Interviewer: What is the target?

Designer: A PemK/MazF family toxin from a Deinococcus type II toxin-antitoxin system. The site spans loops and a helical stretch.

Interviewer: The target sequence is: MADFPEHDPSGHEQEGPRPAVLVGLPTNAGRPRFPVLMLAPVTTFRGQPWVTAAPDLYPVLSVGAGGLRVDSVALIDQTRALDASRVSRYLGTLTSGEYAPVHAAVRLIFSI

The starting nanobody, numbered sequentially, is: EVQLVESGGGLVQAGGSLRLSCVASGIISNLDYMAWYRQPPGNERDWVATIYRDRTYYADSVKGRFTVSRDNAKNTLYLQMNSLEPEDTATYYCWDTRRKIWGQGTLVTVSS

In silico complex, binder last:
């Protein structure tokens, strides 16, 4: 669970406490100056057409994956840095198969 | 390669019913994340329904009248359309979300 702060002015970004997927760990590349994590927010999957229209950008995570209680969508286009202090709770770890579409989406949006 | 072929479209009077089929060709076909869309004449494609694993989701305009289902033995996705209205007139497409492929479409015309 991570807290996504509001923007002023408000945009279409996700805000407030919600599950998130860790997509980048700066300590893998060295000692960061500040304890930040790269996180993508998660929302409930309800069959939204914008999810099914862009499946490479919006991976669906099935209920039970990483301790998720419902089918969920990782919003990879809203990936951001958050201070580790905004992470209140560990929910679980995705299997390599469950994480693969998240990894692929990150590679696509960053051209890597 | 997987191809999708829709069938079952035609002319039907208002209040009538039709069942559309979407047959997936190919040796191995996983139809666990599929959707139906429709394109009314002169308009953009609109989302109709999604099936994800064992869960189904519907647009508000069709909820209660349309039912999506799947027959894995036949590699076929179905859309049962009941209580048809003239506003349901459109070309109906199936969408394979995992493979990102569209069918060619089947025309449904609902007369008053």
């Amino acid at each position: 669970m991570a807290d996504f702060p509001e923007h002023d002015p408000s945009g279409h970004e996700q805000e407030g406490p919600r599950p998130a997927v860790l997509v980048g760990l700066p300590t893998n590349a060295g000692r960061p100056r500040f304890p930040v994590l790269m996180l993508a927010p998660v929302t409930t999957f309800r069959g939204q057409p914008w999810v099914t229209a862009a499946p490479d950008l919006y991976p669906v995570l099935s209920v039970g994956a990483g301790g998720l209680r419902v089918d969920s969508v990782a919003l990879i286009d809203q990936t951001r840095a958050l201070d580790a202090s905004r992470v209140s709770r560990y929910l679980g770890t995705l299997t390599s198969g469950e994480y693969a579409p998240v990894h692929a989406a990150v590679r696509l949006i960053f051209s890597i | 390669e997987v191809q999708l072929v829709e069938s079952g479209g035609g002319l039907v009077q208002a209040g009538g019913s039709l069942r559309l089929s979407c047959v997936a060709s190919g040796i191995i076909s996983n139809l666990d994340y599929m959707a139906w869309y429709r394109q009314p004449p002169g308009n953009e494609r609109d989302w109709v329904a999604t099936i994800y694993r064992d869960r189904t989701y519907y647009a508000d305009s069709v909820k209660g009248r349309f039912t999506v289902s799947r027959d894995n033995a036949k590699n076929t996705l179905y859309l049962q359309m009941n209580s048809l209205e003239p506003e349901d007139t459109a070309t109906y497409y199936c969408w394979d979300t995992r493979r990102k492929i569209w069918g060619q479409g089947t025309l449904v015309t609902v007369s008053s």

How do they meet?

Designer: The binder's CDR2 loop faces target Phe45, Ser62 and Asp71, its framework meets Pro49 and Thr52, and CDR3 reaches Pro55 and Asp56. All structures and outcomes here are computed predictions, untested by experiment.

Interviewer: The first mutant combines Thr50Ser, Arg53Tyr and Thr97Val. What happens?

Designer: Originally, Thr50 grazes target Gly47 and Thr52, Arg53 hydrogen-bonds to target Ser62, and Thr97 rests on target Thr52 and Pro55. Computed binding is about unchanged, so the start remains the reference, our best design so far. Val97 preserves the packing, while Ser50 and Tyr53 make only glancing contact.

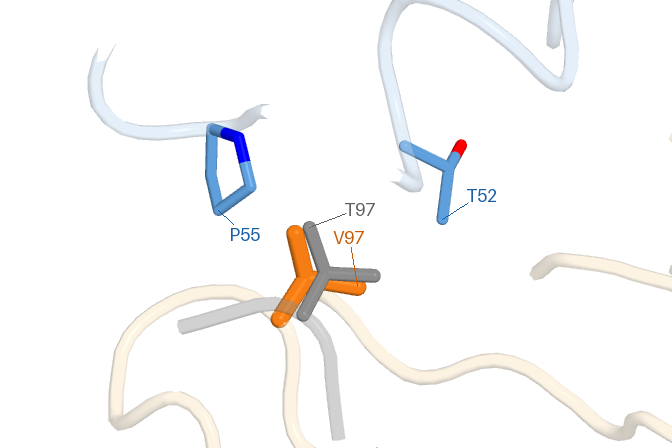
Thr97Val beside target Thr52 and Pro55, with the old side chain gray, the new orange and target residues blue. Only one of the repeated predictions is pictured each time, with dashes for its possible hydrogen bonds; the text goes by what most predictions agree on, which may be fewer bonds.

Interviewer: What about Tyr52Trp, Arg53His and Thr97Val?

Designer: Tyr52 lies against target Phe45, Val60 and Asp71 and, like Arg53, bonds to Ser62. This mutant is predicted to bind better and becomes the reference. Those Ser62 hydrogen bonds go, but Trp52 covers the same patch, and binder Thr50 bonds to the target's Gly47 backbone. The larger ring may help, though its effect isn't isolated.

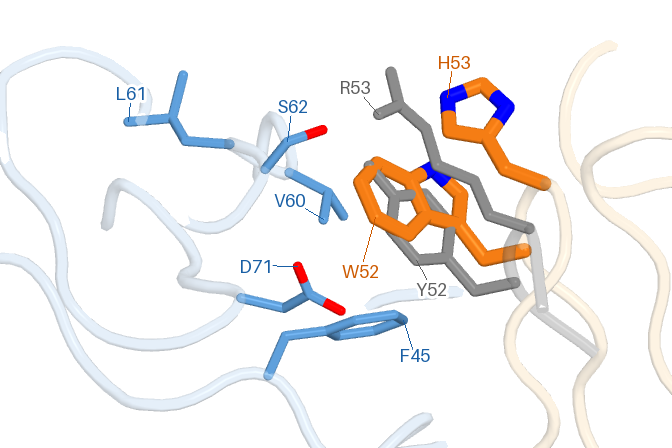
Tyr52Trp and Arg53His with target Phe45, Val60, Ser62 and Asp71.

Interviewer: And Tyr57Arg?

Designer: Tyr57 lines target Phe45, Arg46 and Gly47 and hydrogen-bonds to Asp71. The mutant scores far below the reference. Arg57 bonds to the target's Arg46 backbone and reaches Gln48, but leaves Phe45 and Asp71. Binder Tyr37 also loses target Pro49 and Thr52, so the losses probably outweigh the gains.

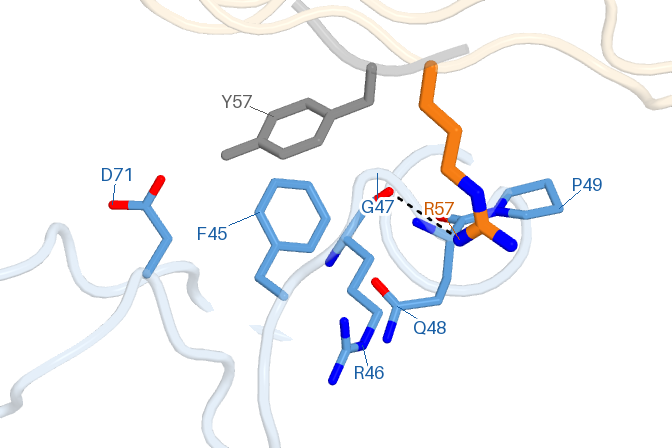
Tyr57Arg with target Phe45 through Pro49 and Asp71.

Interviewer: What does Trp95Asn do in CDR3?

Designer: Trp95 hydrogen-bonds to the backbone of target Thr52. Computed binding goes down. Asn95 makes no lasting contact, perhaps being too small and polar for that space.

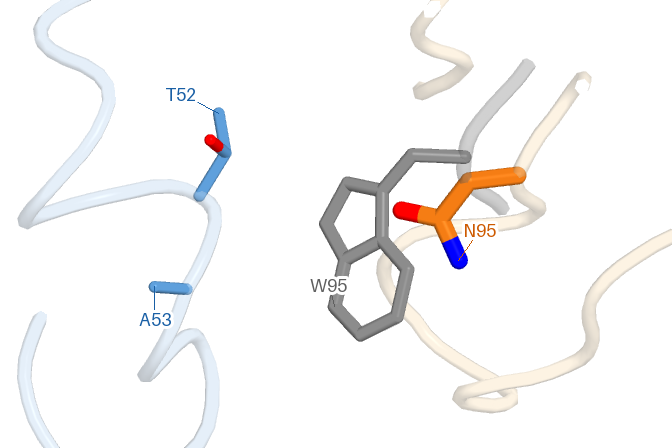
Trp95Asn near target Thr52 and Ala53.

Interviewer: How about Tyr33Val, Tyr57Arg and Arg99Asn?

Designer: Tyr33, in CDR1, touches target Phe45, Thr52 and Val60, Tyr57 sits as before, and Arg99 has no steady partner. This scores above the reference and replaces it. The binder shifts: Val33 touches only target Phe45, Arg57 bonds to the target's Arg46 backbone, and framework Tyr37 gains a bond to the target's Ala53 backbone. Since Tyr57Arg alone hurts, its effect seems to depend on its companions, with the smaller valine possibly allowing the shift.

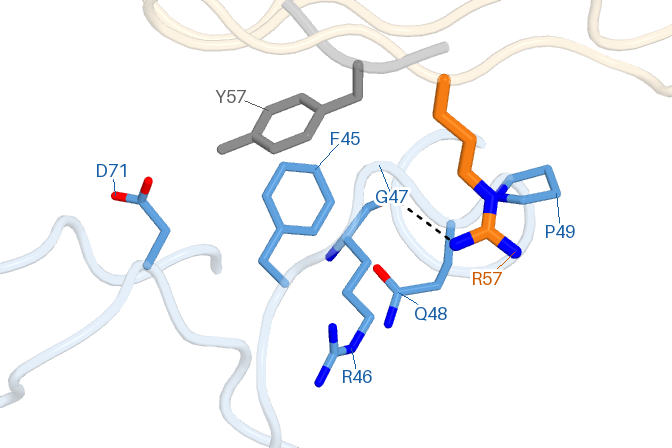
Tyr57Arg alongside target Phe45 through Pro49 and Asp71.

Interviewer: And Ser29Phe, Val33Tyr and His53Arg?

Designer: Ser29 has no regular contact, Val33 touches target Phe45, and His53 now hydrogen-bonds to target Asp71. Computed binding drops sharply, with no reliable placement of the binder. Restoring tyrosine may crowd the shifted interface, but the other substitutions could contribute.

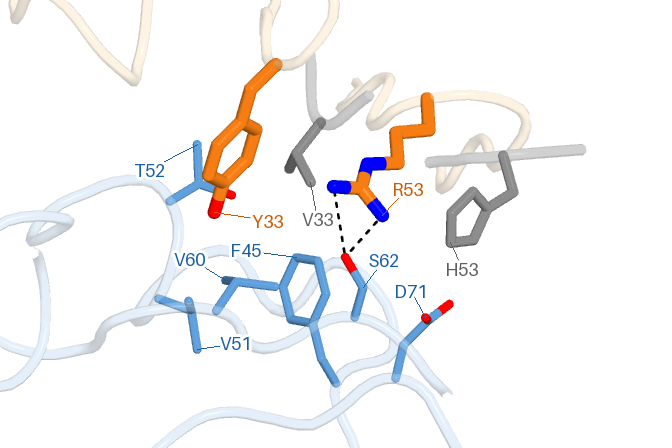
Val33Tyr and His53Arg with target Phe45, Thr52, Val60, Ser62 and Asp71.

Interviewer: What of Asp32Ser, Thr50Ala and Trp52Phe?

Designer: Asp32 brushes target Ser62, Thr50 bonds to the target's Gly47 backbone, and Trp52 covers target Phe45 through Gly47 and Asp71. The mutant is predicted to bind far worse, and its position is uncertain. Alanine lacks threonine's hydroxyl and phenylalanine offers less surface, either of which might matter.

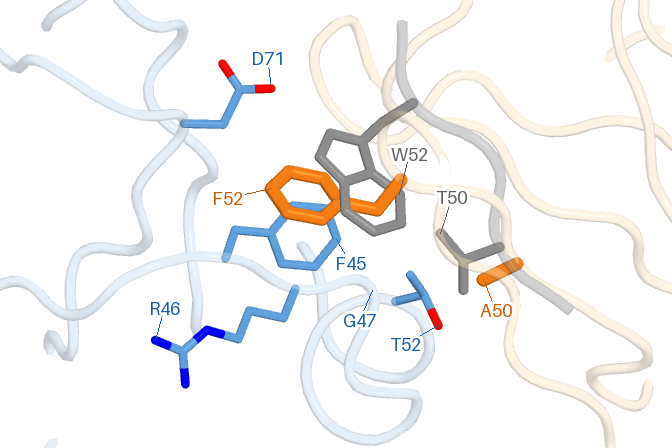
Trp52Phe and Thr50Ala with target Phe45, Arg46, Gly47, Thr52 and Asp71.

Interviewer: Val97Ala alone?

Designer: Val97 nestles against target Thr52 and Pro55. The mutant scores far below the reference, and no convincing complex emerges. Threonine and valine both reach that patch in earlier designs, so alanine is probably too short.

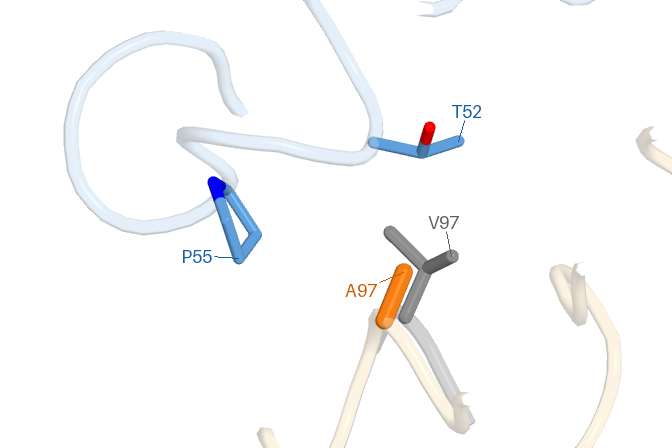
Val97Ala beside target Thr52 and Pro55.

Interviewer: And Asp54Gly?

Designer: Asp54, in CDR2, has no steady target contact. Computed binding goes up, making this the reference. Gly54 has none either, but binder His53 now leans on target Ser62 and Asp71, and binder Asp32 hydrogen-bonds to that serine. Glycine may let the loop settle, or removing a negative charge may ease the approach to target Asp71.

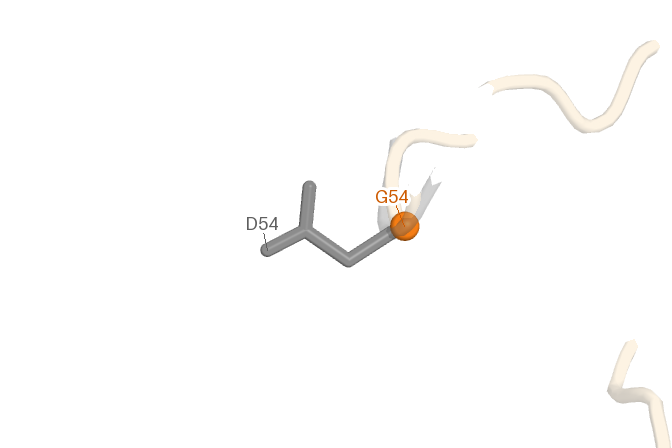
Asp54Gly, with no target residue near enough to draw.

Interviewer: What happens with Asp32Glu, Val33Thr and Arg57Lys?

Designer: Asp32 bonds to target Ser62, Val33 meets target Phe45, and Arg57 bonds to the target's Arg46 backbone. Predicted binding is much worse. Thr33 keeps its contact, but Glu32 and Lys57 lose those bonds, and binder Arg98 releases target Val60 and Ser62. Preserving charge apparently doesn't preserve hydrogen-bond geometry.

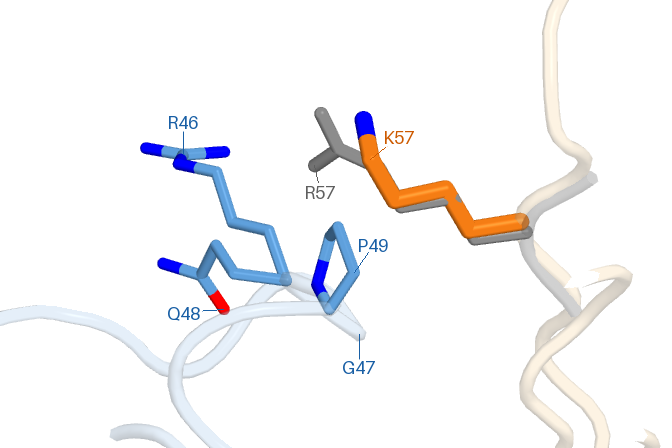
Arg57Lys with target Arg46 through Pro49.

Interviewer: And Thr50Ile, Arg98Leu and Lys100Arg?

Designer: Thr50 bonds to target Gly47, Arg98 to target Ser62 and the Val60 backbone, and Lys100 forms a salt bridge with target Asp56. Computed binding falls steeply, leaving no dependable pose. Isoleucine and leucine side chains cannot hydrogen-bond, which is a plausible cause.

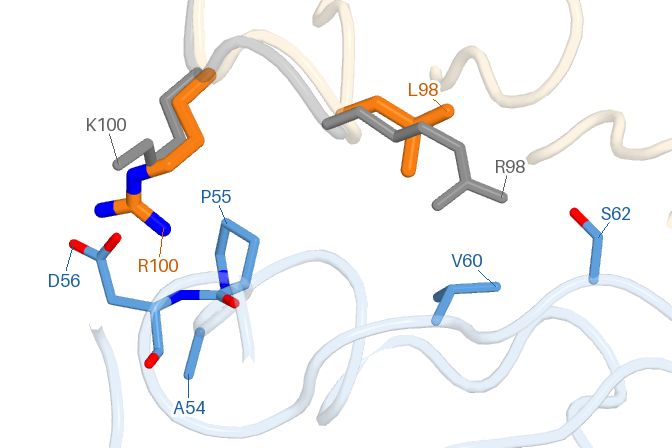
Lys100Arg and Arg98Leu, overlaid on the reference pose, with target Pro55, Asp56, Val60 and Ser62.

Interviewer: How does Val33Pro fare?

Designer: Val33 touches target Phe45. The mutant scores below the reference. Pro33 keeps that contact and adds target Val60, but binder Asp32 loses its bond to target Ser62, and binder His53 its packing there. Proline's rigid backbone may displace its neighbors.

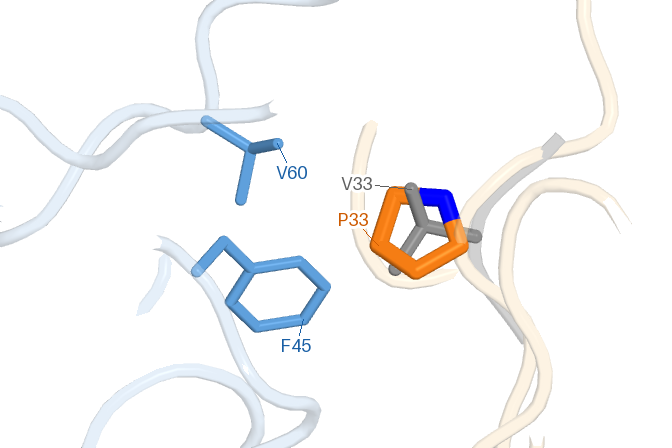
Val33Pro near target Phe45 and Val60.

Interviewer: What about Arg57Tyr?

Designer: Arg57 bonds to the target's Arg46 backbone and runs along Gly47 and Gln48. The reversal is predicted to bind far worse, with no trustworthy placement. Tyrosine is preferred before the shift and arginine after it, suggesting that the pose decides which fits.

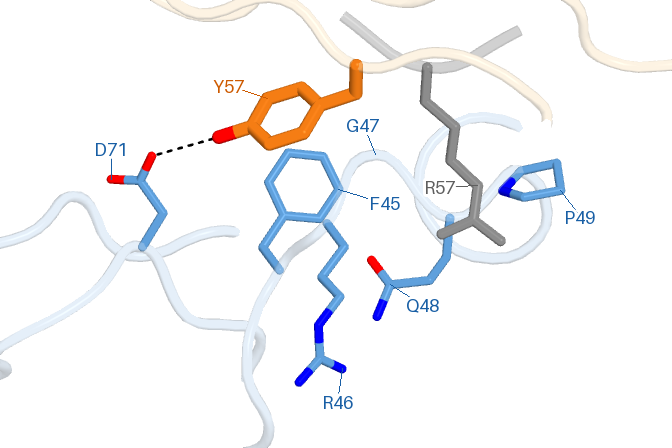
Arg57Tyr with target Phe45 through Pro49 and Asp71.

Interviewer: And Trp52Thr, Arg57His and Arg98Ile?

Designer: Trp52 and Arg57 hold the target loop around Arg46, while Arg98 holds target Val60 and Ser62. This scores far below the reference. No clear pose survives to explain why, though all the replacements have shorter reach.

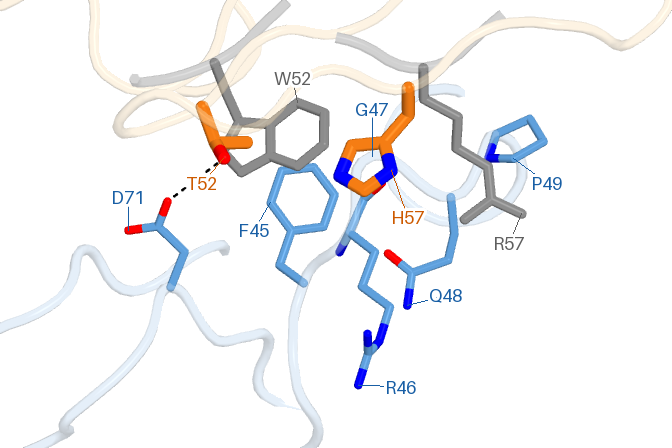
Trp52Thr and Arg57His with target Phe45 through Pro49 and Asp71.

Interviewer: What of Trp52Tyr, His53Asp and Arg98Phe?

Designer: Trp52 and His53 both meet target Asp71, and Arg98 bonds to target Val60 and Ser62. Computed binding goes far down, and the arrangement is unresolved. Asp53 might repel target Asp71, and phenylalanine cannot supply arginine's hydrogen bonds.

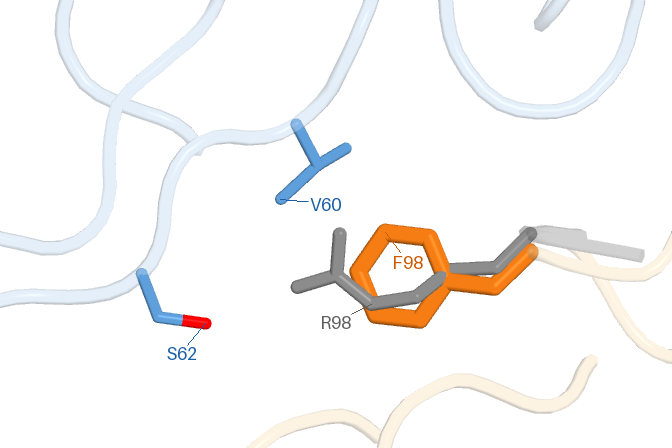
Arg98Phe, overlaid on the reference pose, with target Val60 and Ser62.

Interviewer: And Trp52Tyr, Arg57Tyr and Arg98Lys?

Designer: The old residues engage the target's Arg46 loop, Val60, Ser62 and Asp71. The mutant is predicted to bind much worse and cannot be placed reliably. Arg57Tyr alone does similar harm, so this says little about the others.

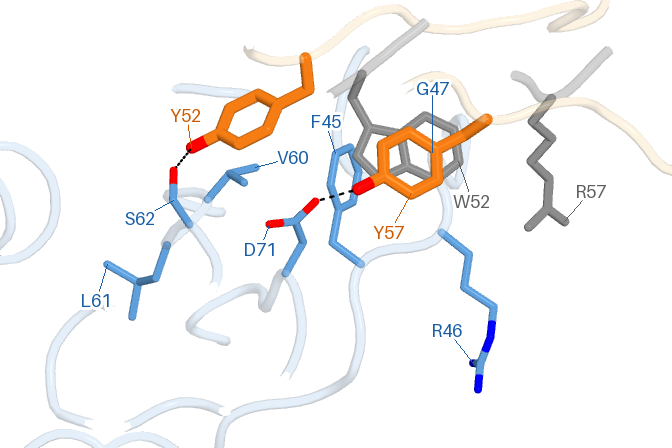
Trp52Tyr and Arg57Tyr with target Phe45, Arg46, Gly47, Val60, Ser62 and Asp71.

Interviewer: What does Trp95Leu do?

Designer: Trp95 bonds to the target's Thr52 backbone and rests on Pro55. The mutant scores about level with the reference, which stays. Leu95 only grazes target Thr52, while binder Ala35 gains contact there. Given asparagine's earlier result, hydrophobic bulk may matter more than the hydrogen bond.

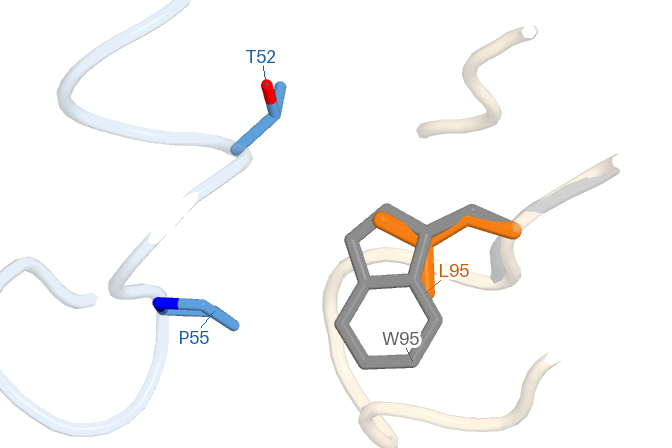
Trp95Leu beside target Thr52 and Pro55.

Interviewer: Which design is best overall?

Designer: The one carrying Tyr33Val, Tyr52Trp, Arg53His, Asp54Gly, Tyr57Arg, Thr97Val and Arg99Asn. It is predicted to bind far better than the start, with a confidently modelled interface.

Its sequence is: EVQLVESGGGLVQAGGSLRLSCVASGIISNLDVMAWYRQPPGNERDWVATIWHGRTRYADSVKGRFTVSRDNAKNTLYLQMNSLEPEDTATYYCWDVRNKIWGQGTLVTVSS

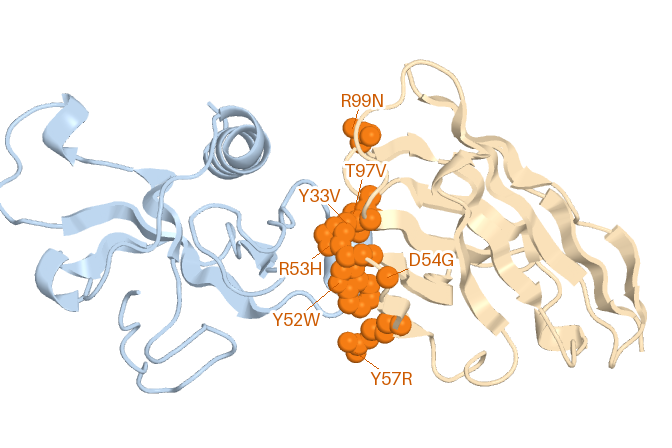
The whole final complex, target pale blue and binder pale orange, with side chains that differ from the start as orange spheres.

Interviewer: So what does this target want from a binder?

Designer: The predictions favor valine at binder position 97 against target Thr52 and Pro55, a bulky hydrophobic residue at 95, and glycine at 54. In the shifted pose they favor arginine at 57, bonding to the target's Arg46 backbone, together with valine at 33 on target Phe45.

With less certainty, because they change only in groups, they favor Trp52 over target Phe45, Thr50 bonding to target Gly47, His53 at target Asp71, Asp32 and Arg98 at target Ser62, and Lys100 opposite target Asp56. Framework Tyr37 and Trp47 support the target helix but are never varied.

The predictions argue against alanine at binder position 97, asparagine at 95, proline at 33, and swapping tyrosine and arginine at 57 without regard to the surrounding residues.